Client: My target is a putative pterin-4-alpha-carbinolamine dehydratase from Paracoccus: MTDRSKDKIVEGAPALLPDELRRALADLPDWRLAEDGKSICREWRFKNFRRAAQLANLAAWQAEAAGHHPDIAFGWGHARVTYATHSAGGVTMNDLIMAARLDTALG

My starting nanobody is: QLQLVESGGGLVQAGGSLRLSCTASGSTNMMGWFRQGPGKEREFVAVIYVKNDTTYYVDSVKGRFTISRDNAKNTLYLQMNSLKSEDTAVYYCAAVKDSPDDVEIYWGKGTRVTVSS

Predicted starting complex, target first:
């Protein structure tokens, strides 16, 4: 299983081809591809709002450290983090790297 | 609760070096440094992921600062070399606890670094 959390963010990375993306997502089993193929997301359930907000704060820390930012949604008992590269029109290696880094921080 | 205690701040001339330390009261998944300069927002400086020792830095400190950790002592370090006046700030230790139910970012009280010309 490839640990992409160690890879560097690369400006201008292209969108992955569908077969490349599907194979790469096998290494990120908690992340799913959106129906349009242009983003990946992971969802969490928590016992309260505080835990969901804490997940959101951690994702924000990761985004600032890397200079590559997700969309974050959360509410009472749930959080969702979505990575996409809008300038590339889809999911890039950078999105996969960020997903792997968040998984590594969660432990 | 996770407690973080920083030390090692002080006054140093530009071009000089300092080493900051931060001791955590328990196991962490992730530790890092932030700083807040006079009149500025707190900004990210460096992070280390405890599981795989991977590190990342803000661009302005790359090549000058080195983050490291002593696994046995739960102690985080920041070796700061070639210091510049713009590095003047209060430096805060931050960590995420090694707990699946607690994703909160814990903060130290900070240690002041002043770089004089």
């Amino acid at each position: 299983m490839t640990d992409r959390s160690k890879d560097k963010i690369v400006e201008g990375a292209p969108a992955l081809l569908p077969d490349e993306l599907r194979r790469a997502l096998a290494d990120l089993p908690d992340w799913r591809l959106a129906e349009d193929g242009k983003s990946i997301c992971r969802e969490w359930r928590f016992k309260n709002f505080r835990r969901a907000a804490q997940l959101a704060n951690l994702a924000a820390w990761q985004a600032e450290a890397a200079g590559h930012h997700p969309d974050i949604a959360f509410g009472w008992g749930h959080a969702r983090v979505t990575y996409a590269t809008h300038s590339a029109g889809g999911v890039t290696m950078n999105d996969l790297i960020m997903a792997a880094r968040l998984d590594t921080a969660l432990g | 609760q996770l407690q973080l205690v920083e030390s090692g701040g002080g006054l140093v001339q530009a071009g000089g070096s300092l080493r900051l330390s931060c001791t955590a009261s328990g196991s962490t998944n992730m530790m890092g440094w932030f700083r807040q300069g006079p009149g500025k927002e707190r900004e990210f400086v460096a992070v280390i992921y405890v599981k795989n020792d991977t590190t990342y830095y803000v661009d302005s400190v790359k090549g000058r600062f080195t983050i490291s950790r002593d696994n046995a002592k739960n102690t985080l370090y920041l070796q700061m070399n070639s210091l510049k006046s713009e590095d003047t700030a209060v430096y805060y230790c931050a960590a995420v606890k090694d707990s699946p139910d607690d994703v909160e970012i814990y903060w130290g009280k900070g240690t002041r670094v002043t770089v004089s010309s």

How does it sit?

Consultant: All structures and outcomes here are computed, not measured. Numbering is sequential along each chain, with no antibody scheme.

The binder mainly covers helices, with Met30, Phe34, Val47, Ala94, Val96 and Ile105 gathered around target Trp61. Its Tyr49 hydrogen-bonds to target Gln62, while its Asn52 and Tyr56 reach the target's N-terminal loop. Binder Asp102 and Glu104 form salt bridges with target Arg51 and Arg50, respectively.

Client: Is the mutant with T54A and D101N an upgrade or a downgrade?

Consultant: A predicted upgrade, and it becomes the reference for comparison. Binder Ala54 rests against target Lys6, which threonine only grazed. Binder Asn101 loses aspartate's backbone hydrogen bond to target Arg51, while binder Asn29 and Asn52 gain hydrogen bonds. Neither mutation can take the credit alone.

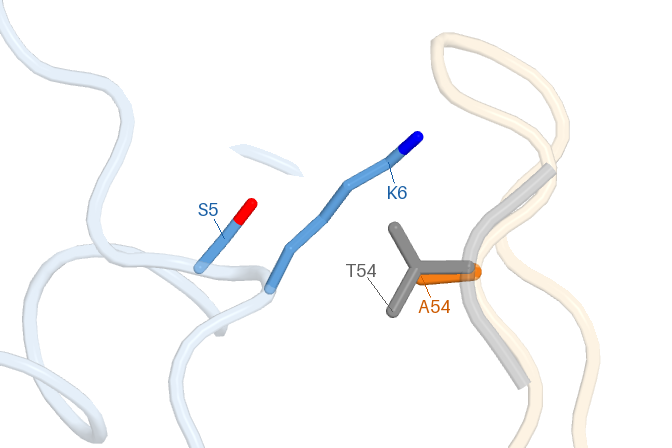
T54A beside target Ser5 and Lys6, with the old side chain gray, the new one orange and target residues blue. These views use one predicted model apiece and draw its polar contacts as dashes; the text goes by what most predictions agree on, which may be fewer bonds.

Client: Does V103Y make it a better binder?

Consultant: No, it is predicted to be about the same, so the reference stays. Tyrosine keeps valine's contacts with target Phe46, Gln54, Leu55 and Leu106 and adds Leu58. A hydrogen bond lost at binder Asn29 may offset that.

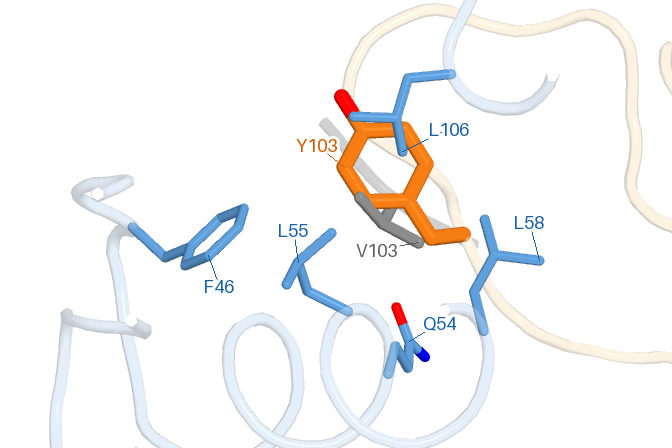
V103Y among target Phe46, Gln54, Leu55, Leu58 and Leu106.

Client: Does the mutant with A94V and D102Y hold on more tightly?

Consultant: Seemingly not; its modelled grip stays similar. Binder position 94 touches target Trp61 either way. Binder Tyr102 gives up the salt bridge to target Arg51 but lies against it and Phe46, possibly an even trade.

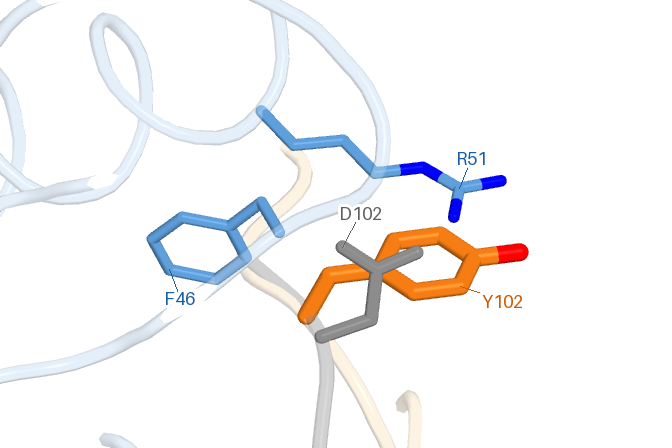
D102Y beside target Phe46 and Arg51.

Client: Tighter or looser binding after M30F with A54D?

Consultant: Looser, by prediction. Binder Phe30 keeps methionine's contacts with target Leu58, Trp61 and Ala105 and adds Gln62, which binder Tyr49 stops packing against. Binder Asp54 only skims target Lys6, where alanine rested. Either mutation could be responsible.

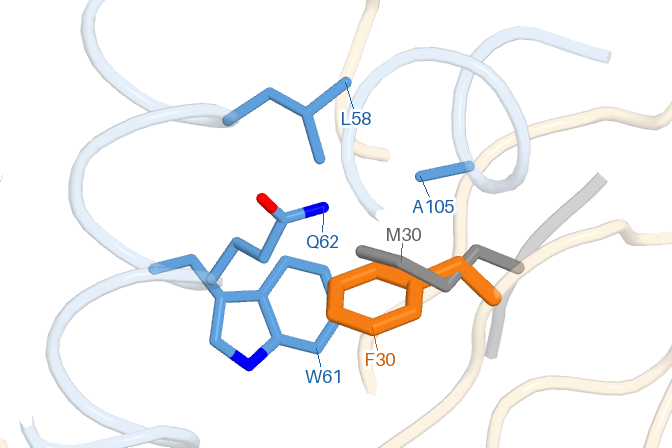
M30F among target Leu58, Trp61, Gln62 and Ala105.

Client: Is G32A an upgrade or a downgrade?

Consultant: A predicted downgrade. The added methyl meets target Trp61, which glycine hardly reached, but binder Phe44 loses that ring and binder Ile105 loses target Asn57. Even a small addition here may displace its neighbours.

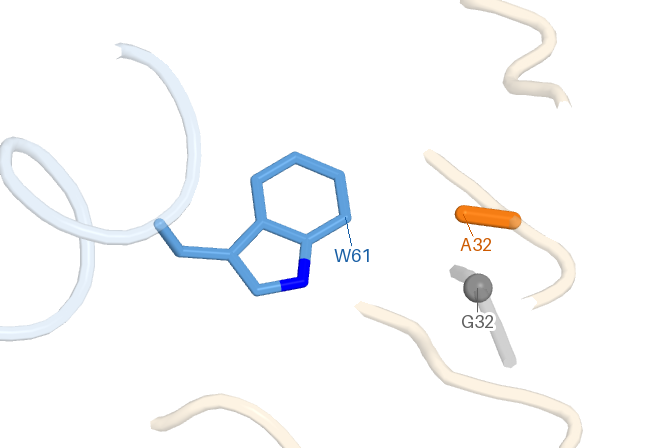
G32A next to target Trp61.

Client: Do Y49D and D102E make a better binder?

Consultant: No, a far worse one in the predictions, with no reliable placement on the target. Binder Tyr49 lay against target Gln62, Arg101, Thr104 and Ala105, and binder Asp102 paired with target Arg51. Swapping a ring for a charge is chemically harsher than lengthening an acid, but this pair cannot separate the effects.

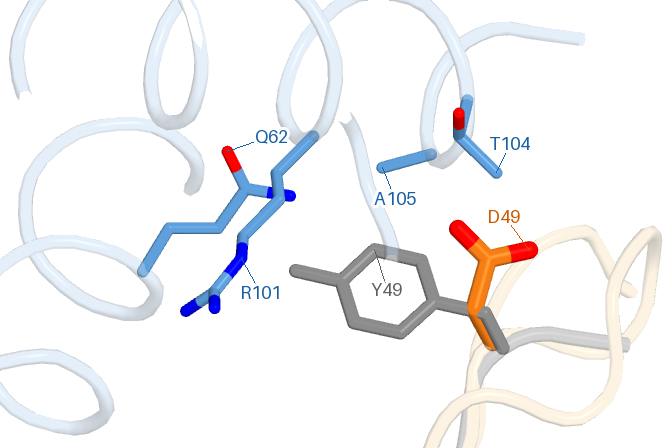
Y49D laid onto the reference's pose, near target Gln62, Arg101, Thr104 and Ala105.

Client: Does the N52Y mutant hold on more tightly?

Consultant: Seemingly not; its computed grip loosens. Binder Asn52 hydrogen-bonds to target Asp3 and Ser5 and, through its backbone, Lys6. Tyrosine reaches target Thr104 but keeps only the Asp3 bond, suggesting that bulk is a poor substitute for those polar links.

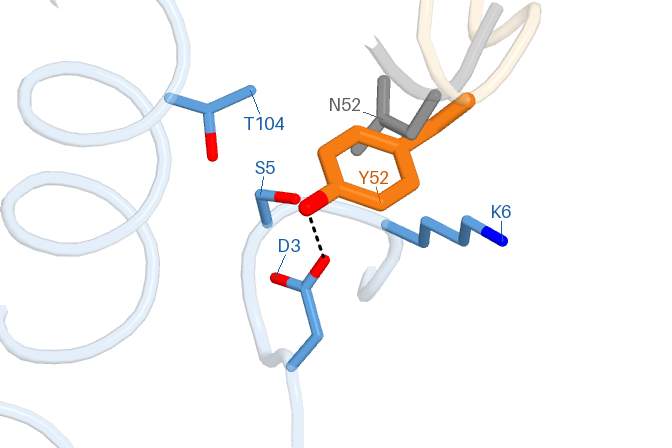
N52Y beside target Asp3, Ser5, Lys6 and Thr104.

Client: Tighter or looser after N52G?

Consultant: Looser, as modelled. Glycine loses asparagine's hydrogen bonds and merely brushes target Lys6, and binder Asp102 loses its salt bridge. The target loop seems to need a polar partner, which glycine has no side chain to supply.

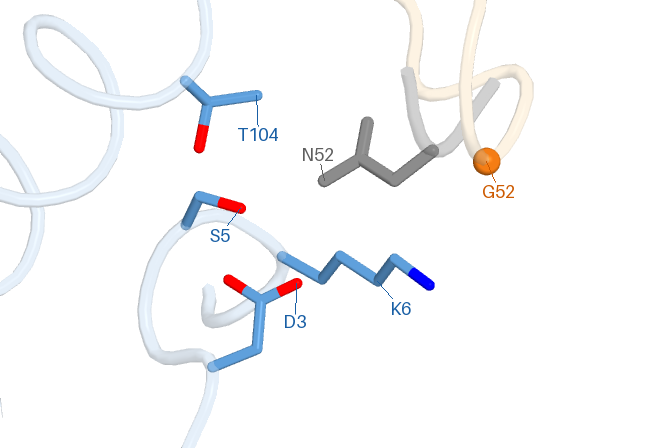
N52G near target Asp3, Ser5, Lys6 and Thr104.

Client: Is N52F with Y56D a step up or down?

Consultant: A predicted step down. Binder Phe52 touches the target loop without hydrogen-bonding to it. Binder Asp56 gains a salt bridge to target Arg101 but loses tyrosine's bond to the backbone of target Ser5. Both may weaken the hold on that loop.

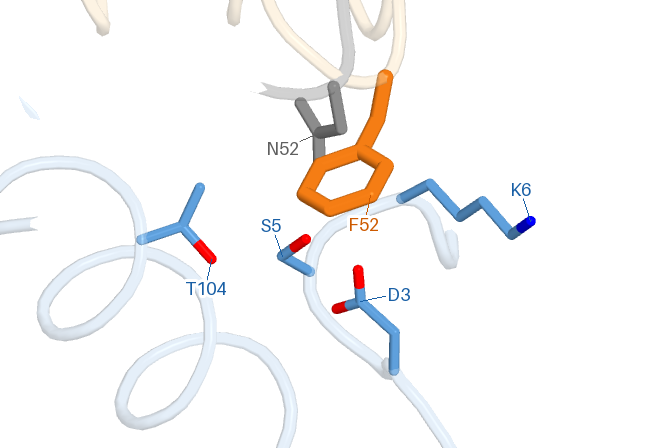
N52F alongside target Asp3, Ser5, Lys6 and Thr104.

Client: Does D98A make a better binder?

Consultant: Yes, a far better one by prediction, and this is the new reference. Binder Asp98 had no stable contact, whereas alanine nestles against target Leu106. Removing a charge beside a hydrophobic residue probably helps, even though binder Asn29 loses its bond to that leucine's backbone.

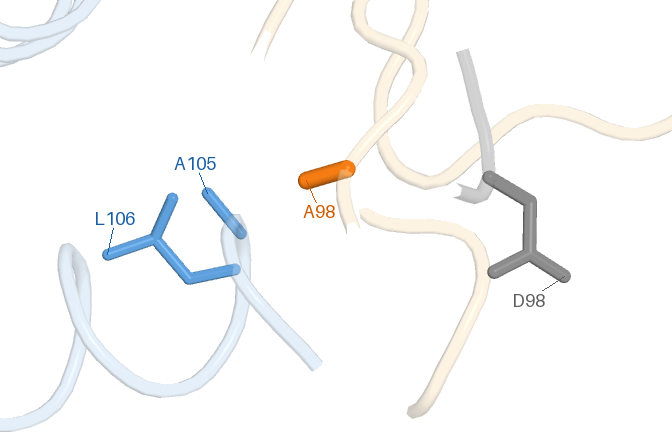
D98A near target Ala105 and Leu106, with the old binder laid onto the new pose.

Client: Does the M30V mutant grip more tightly?

Consultant: Seemingly not; its predicted hold loosens. Binder Met30 reaches target Leu58 and Trp61, while the shorter, branched valine meets only Ala105. Binder Phe44 also loses target Trp61, so methionine's reach may support the surrounding cluster.

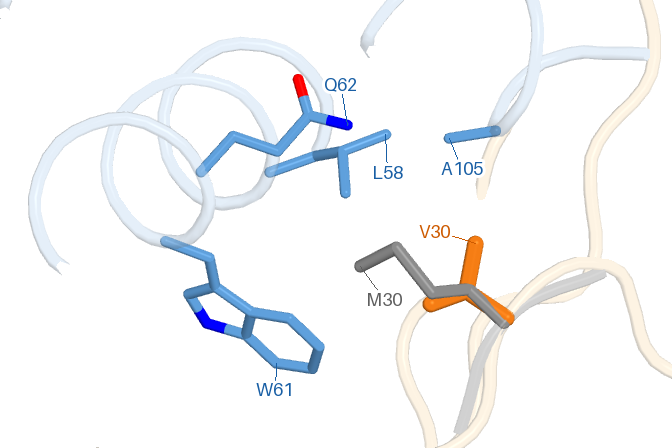
M30V among target Leu58, Trp61, Gln62 and Ala105.

Client: Tighter or looser after S99W?

Consultant: Tighter, as computed, so this mutant becomes the reference. Serine only grazed target Leu106, and tryptophan has no lasting target contact. Binder Ala54 settles against target Lys6 again, but the contacts do not really explain the gain.

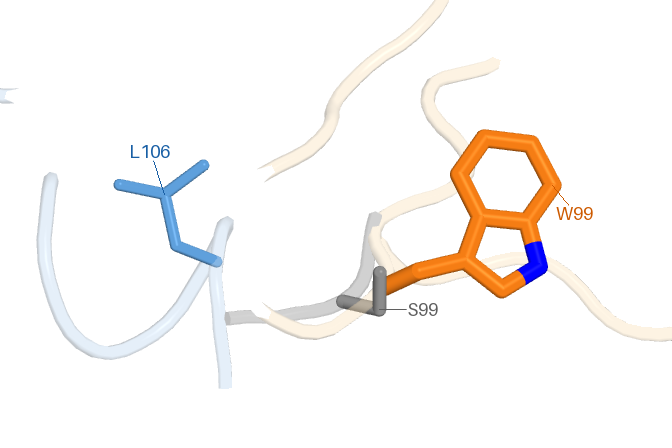
S99W with target Leu106.

Client: Is A98W an upgrade or a downgrade?

Consultant: A large predicted downgrade. Tryptophan keeps alanine's contact with target Leu106, bonds to its backbone and reaches target Trp44 and Phe46. However, binder Val103 loses that leucine, and binder Asn29 loses its bond to target Ala105. The big ring apparently gains contacts at its neighbours' expense.

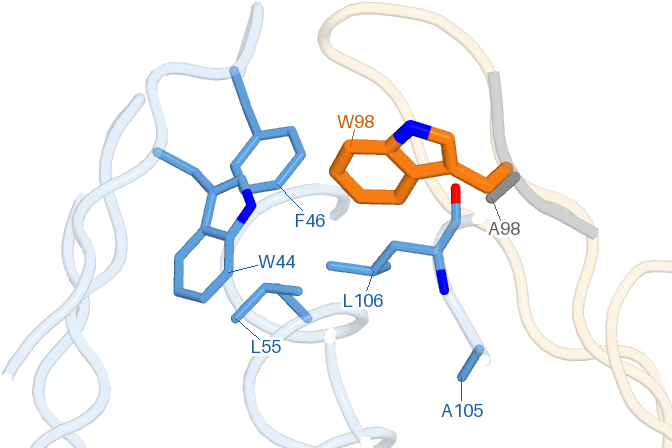
A98W among target Trp44, Phe46, Leu55, Ala105 and Leu106.

Client: Does Y49E improve the binder?

Consultant: No, it is predicted to be far worse. Glutamate retains only target Thr104, losing tyrosine's hydrogen bond to Gln62 and its packing there and against Arg101 and Ala105. This patch seems to prefer a broad ring to an acid, despite the nearby arginine.

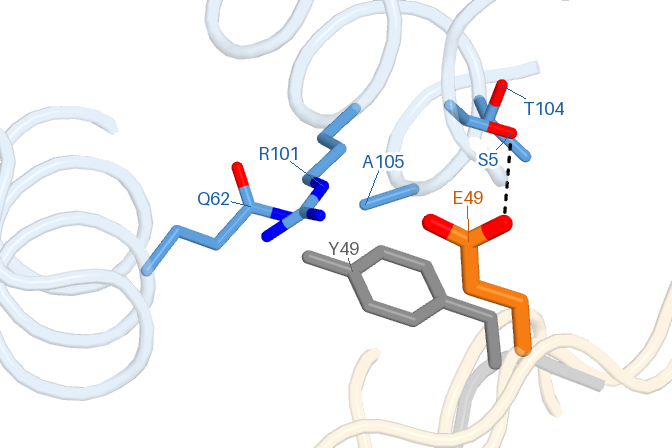
Y49E near target Ser5, Gln62, Arg101, Thr104 and Ala105.

Client: Does the Y56W mutant hold on more tightly?

Consultant: Seemingly not; its expected grip is similar, and the reference stands. Tryptophan loses tyrosine's hydrogen bonds to target Ser5 and Arg101 but spreads across Lys6, Asp7, Lys8 and Arg101. The wider packing may compensate.

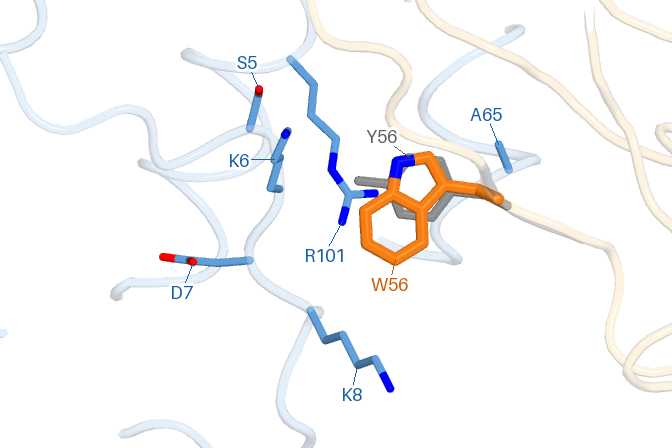
Y56W beside target Ser5, Lys6, Asp7, Lys8 and Arg101.

Client: Tighter or looser after M30A?

Consultant: Looser, by prediction. Alanine loses methionine's contacts with target Leu58 and Trp61, and binder Ala94 also parts from that tryptophan. As with valine, the side chain is probably too short.

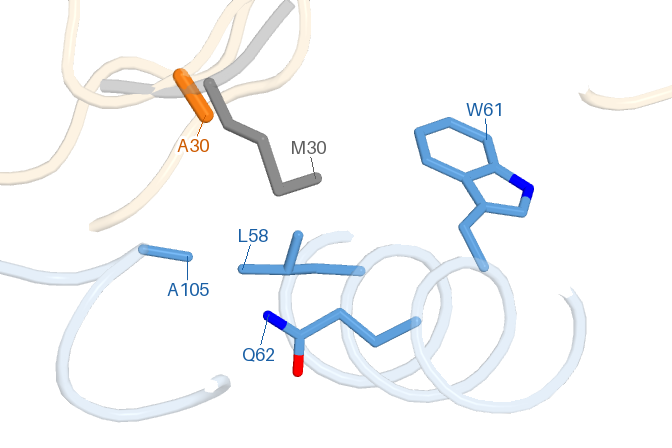
M30A with target Leu58, Trp61, Gln62 and Ala105.

Client: Is N29Y with Y49T an upgrade or a downgrade?

Consultant: A steep predicted downgrade, leaving no trustworthy pose. Binder Asn29 bonded to the backbone of target Ala105, and binder Tyr49 covered the patch around target Gln62. Losing that ring fits the Y49E result, though N29Y may contribute.

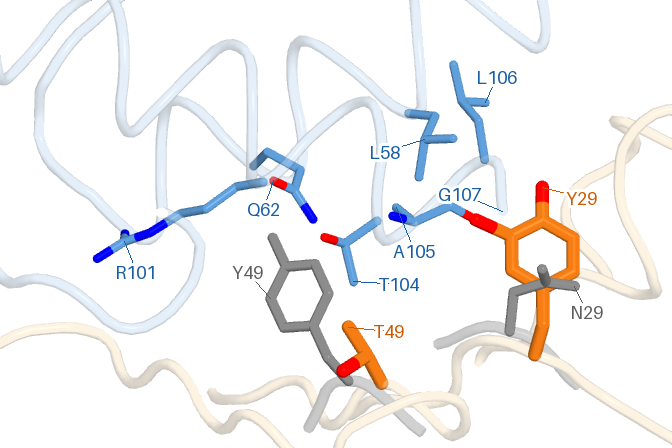
N29Y and Y49T near target Gln62, Arg101, Thr104, Ala105 and Leu106.

Client: Do N29L and N101G make a better binder?

Consultant: No, a much worse one, as modelled. Binder Leu29 touches target Ala105, Leu106 and Gly107, but its side chain cannot make asparagine's hydrogen bond. Binder position 101 hardly meets the target either way, although glycine could make its loop floppier. Either could matter.

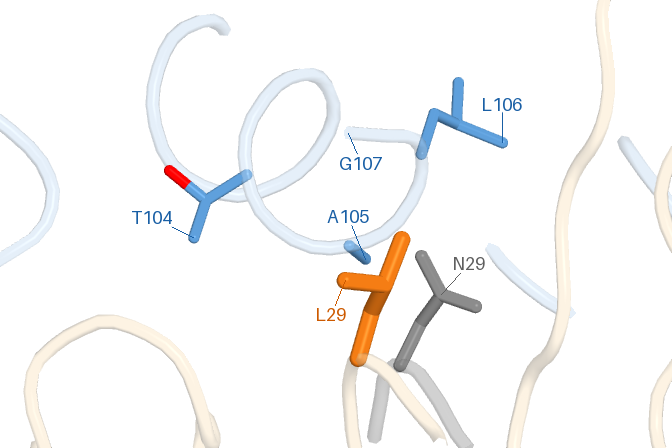
N29L beside target Thr104, Ala105, Leu106 and Gly107.

Client: Does the mutant with A98I and I105Q hold on more tightly?

Consultant: Seemingly not; its predicted grip loosens greatly, and its placement is uncertain. Binder Ala98 touched target Leu106, and binder Ile105 lay along target Gln54, Asn57 and Leu58. Crowding at the first site or added polarity at the second could be responsible.

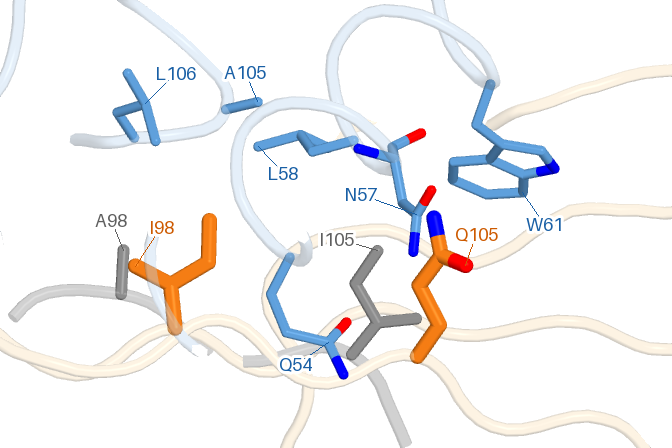
I105Q and A98I near target Gln54, Asn57, Leu58, Trp61 and Leu106.

Client: Which design comes out best overall?

Consultant: The one carrying T54A, D98A, S99W and D101N, with a confidently modelled interface and far better predicted binding than the start: QLQLVESGGGLVQAGGSLRLSCTASGSTNMMGWFRQGPGKEREFVAVIYVKNDATYYVDSVKGRFTISRDNAKNTLYLQMNSLKSEDTAVYYCAAVKAWPNDVEIYWGKGTRVTVSS

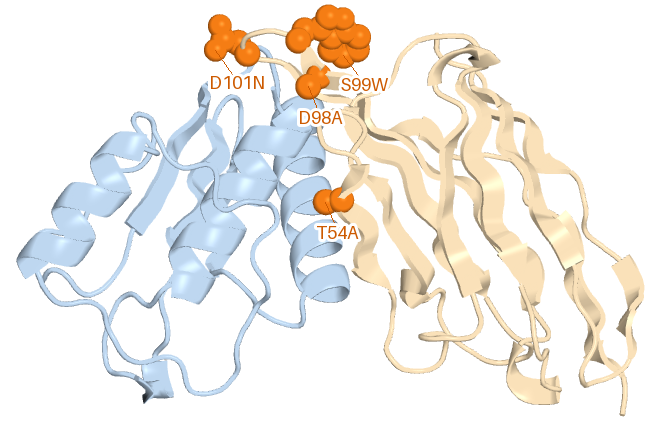
The final complex, with the target pale blue, the binder pale orange and side chains that differ from the start as orange spheres.

Client: What does this target want from a binder?

Consultant: The predictions favor a hydrophobic cradle around target Leu58 and Trp61, built from binder Met30, Phe34, Phe44, Val47, Ala94, Val96 and Ile105, with Gly32 leaving room. They favor binder Tyr49 against target Gln62, and a small, uncharged Ala98 against target Leu106.

On the binder's polar side, they favor Asn52 for the target's N-terminal loop, probably Asn29 for its C-terminal backbone, and either tyrosine or tryptophan at 56. Binder Asp102 and Glu104 complement the target's arginines, though the former appears replaceable. Binder Trp99 helps for unclear reasons, and position 103 accepts valine or tyrosine.

In the binder, they argue against an acid at 49 or 98, a short side chain at 30, glycine or rings at 52, and extra bulk at 32 or 98, even when that bulk adds contacts.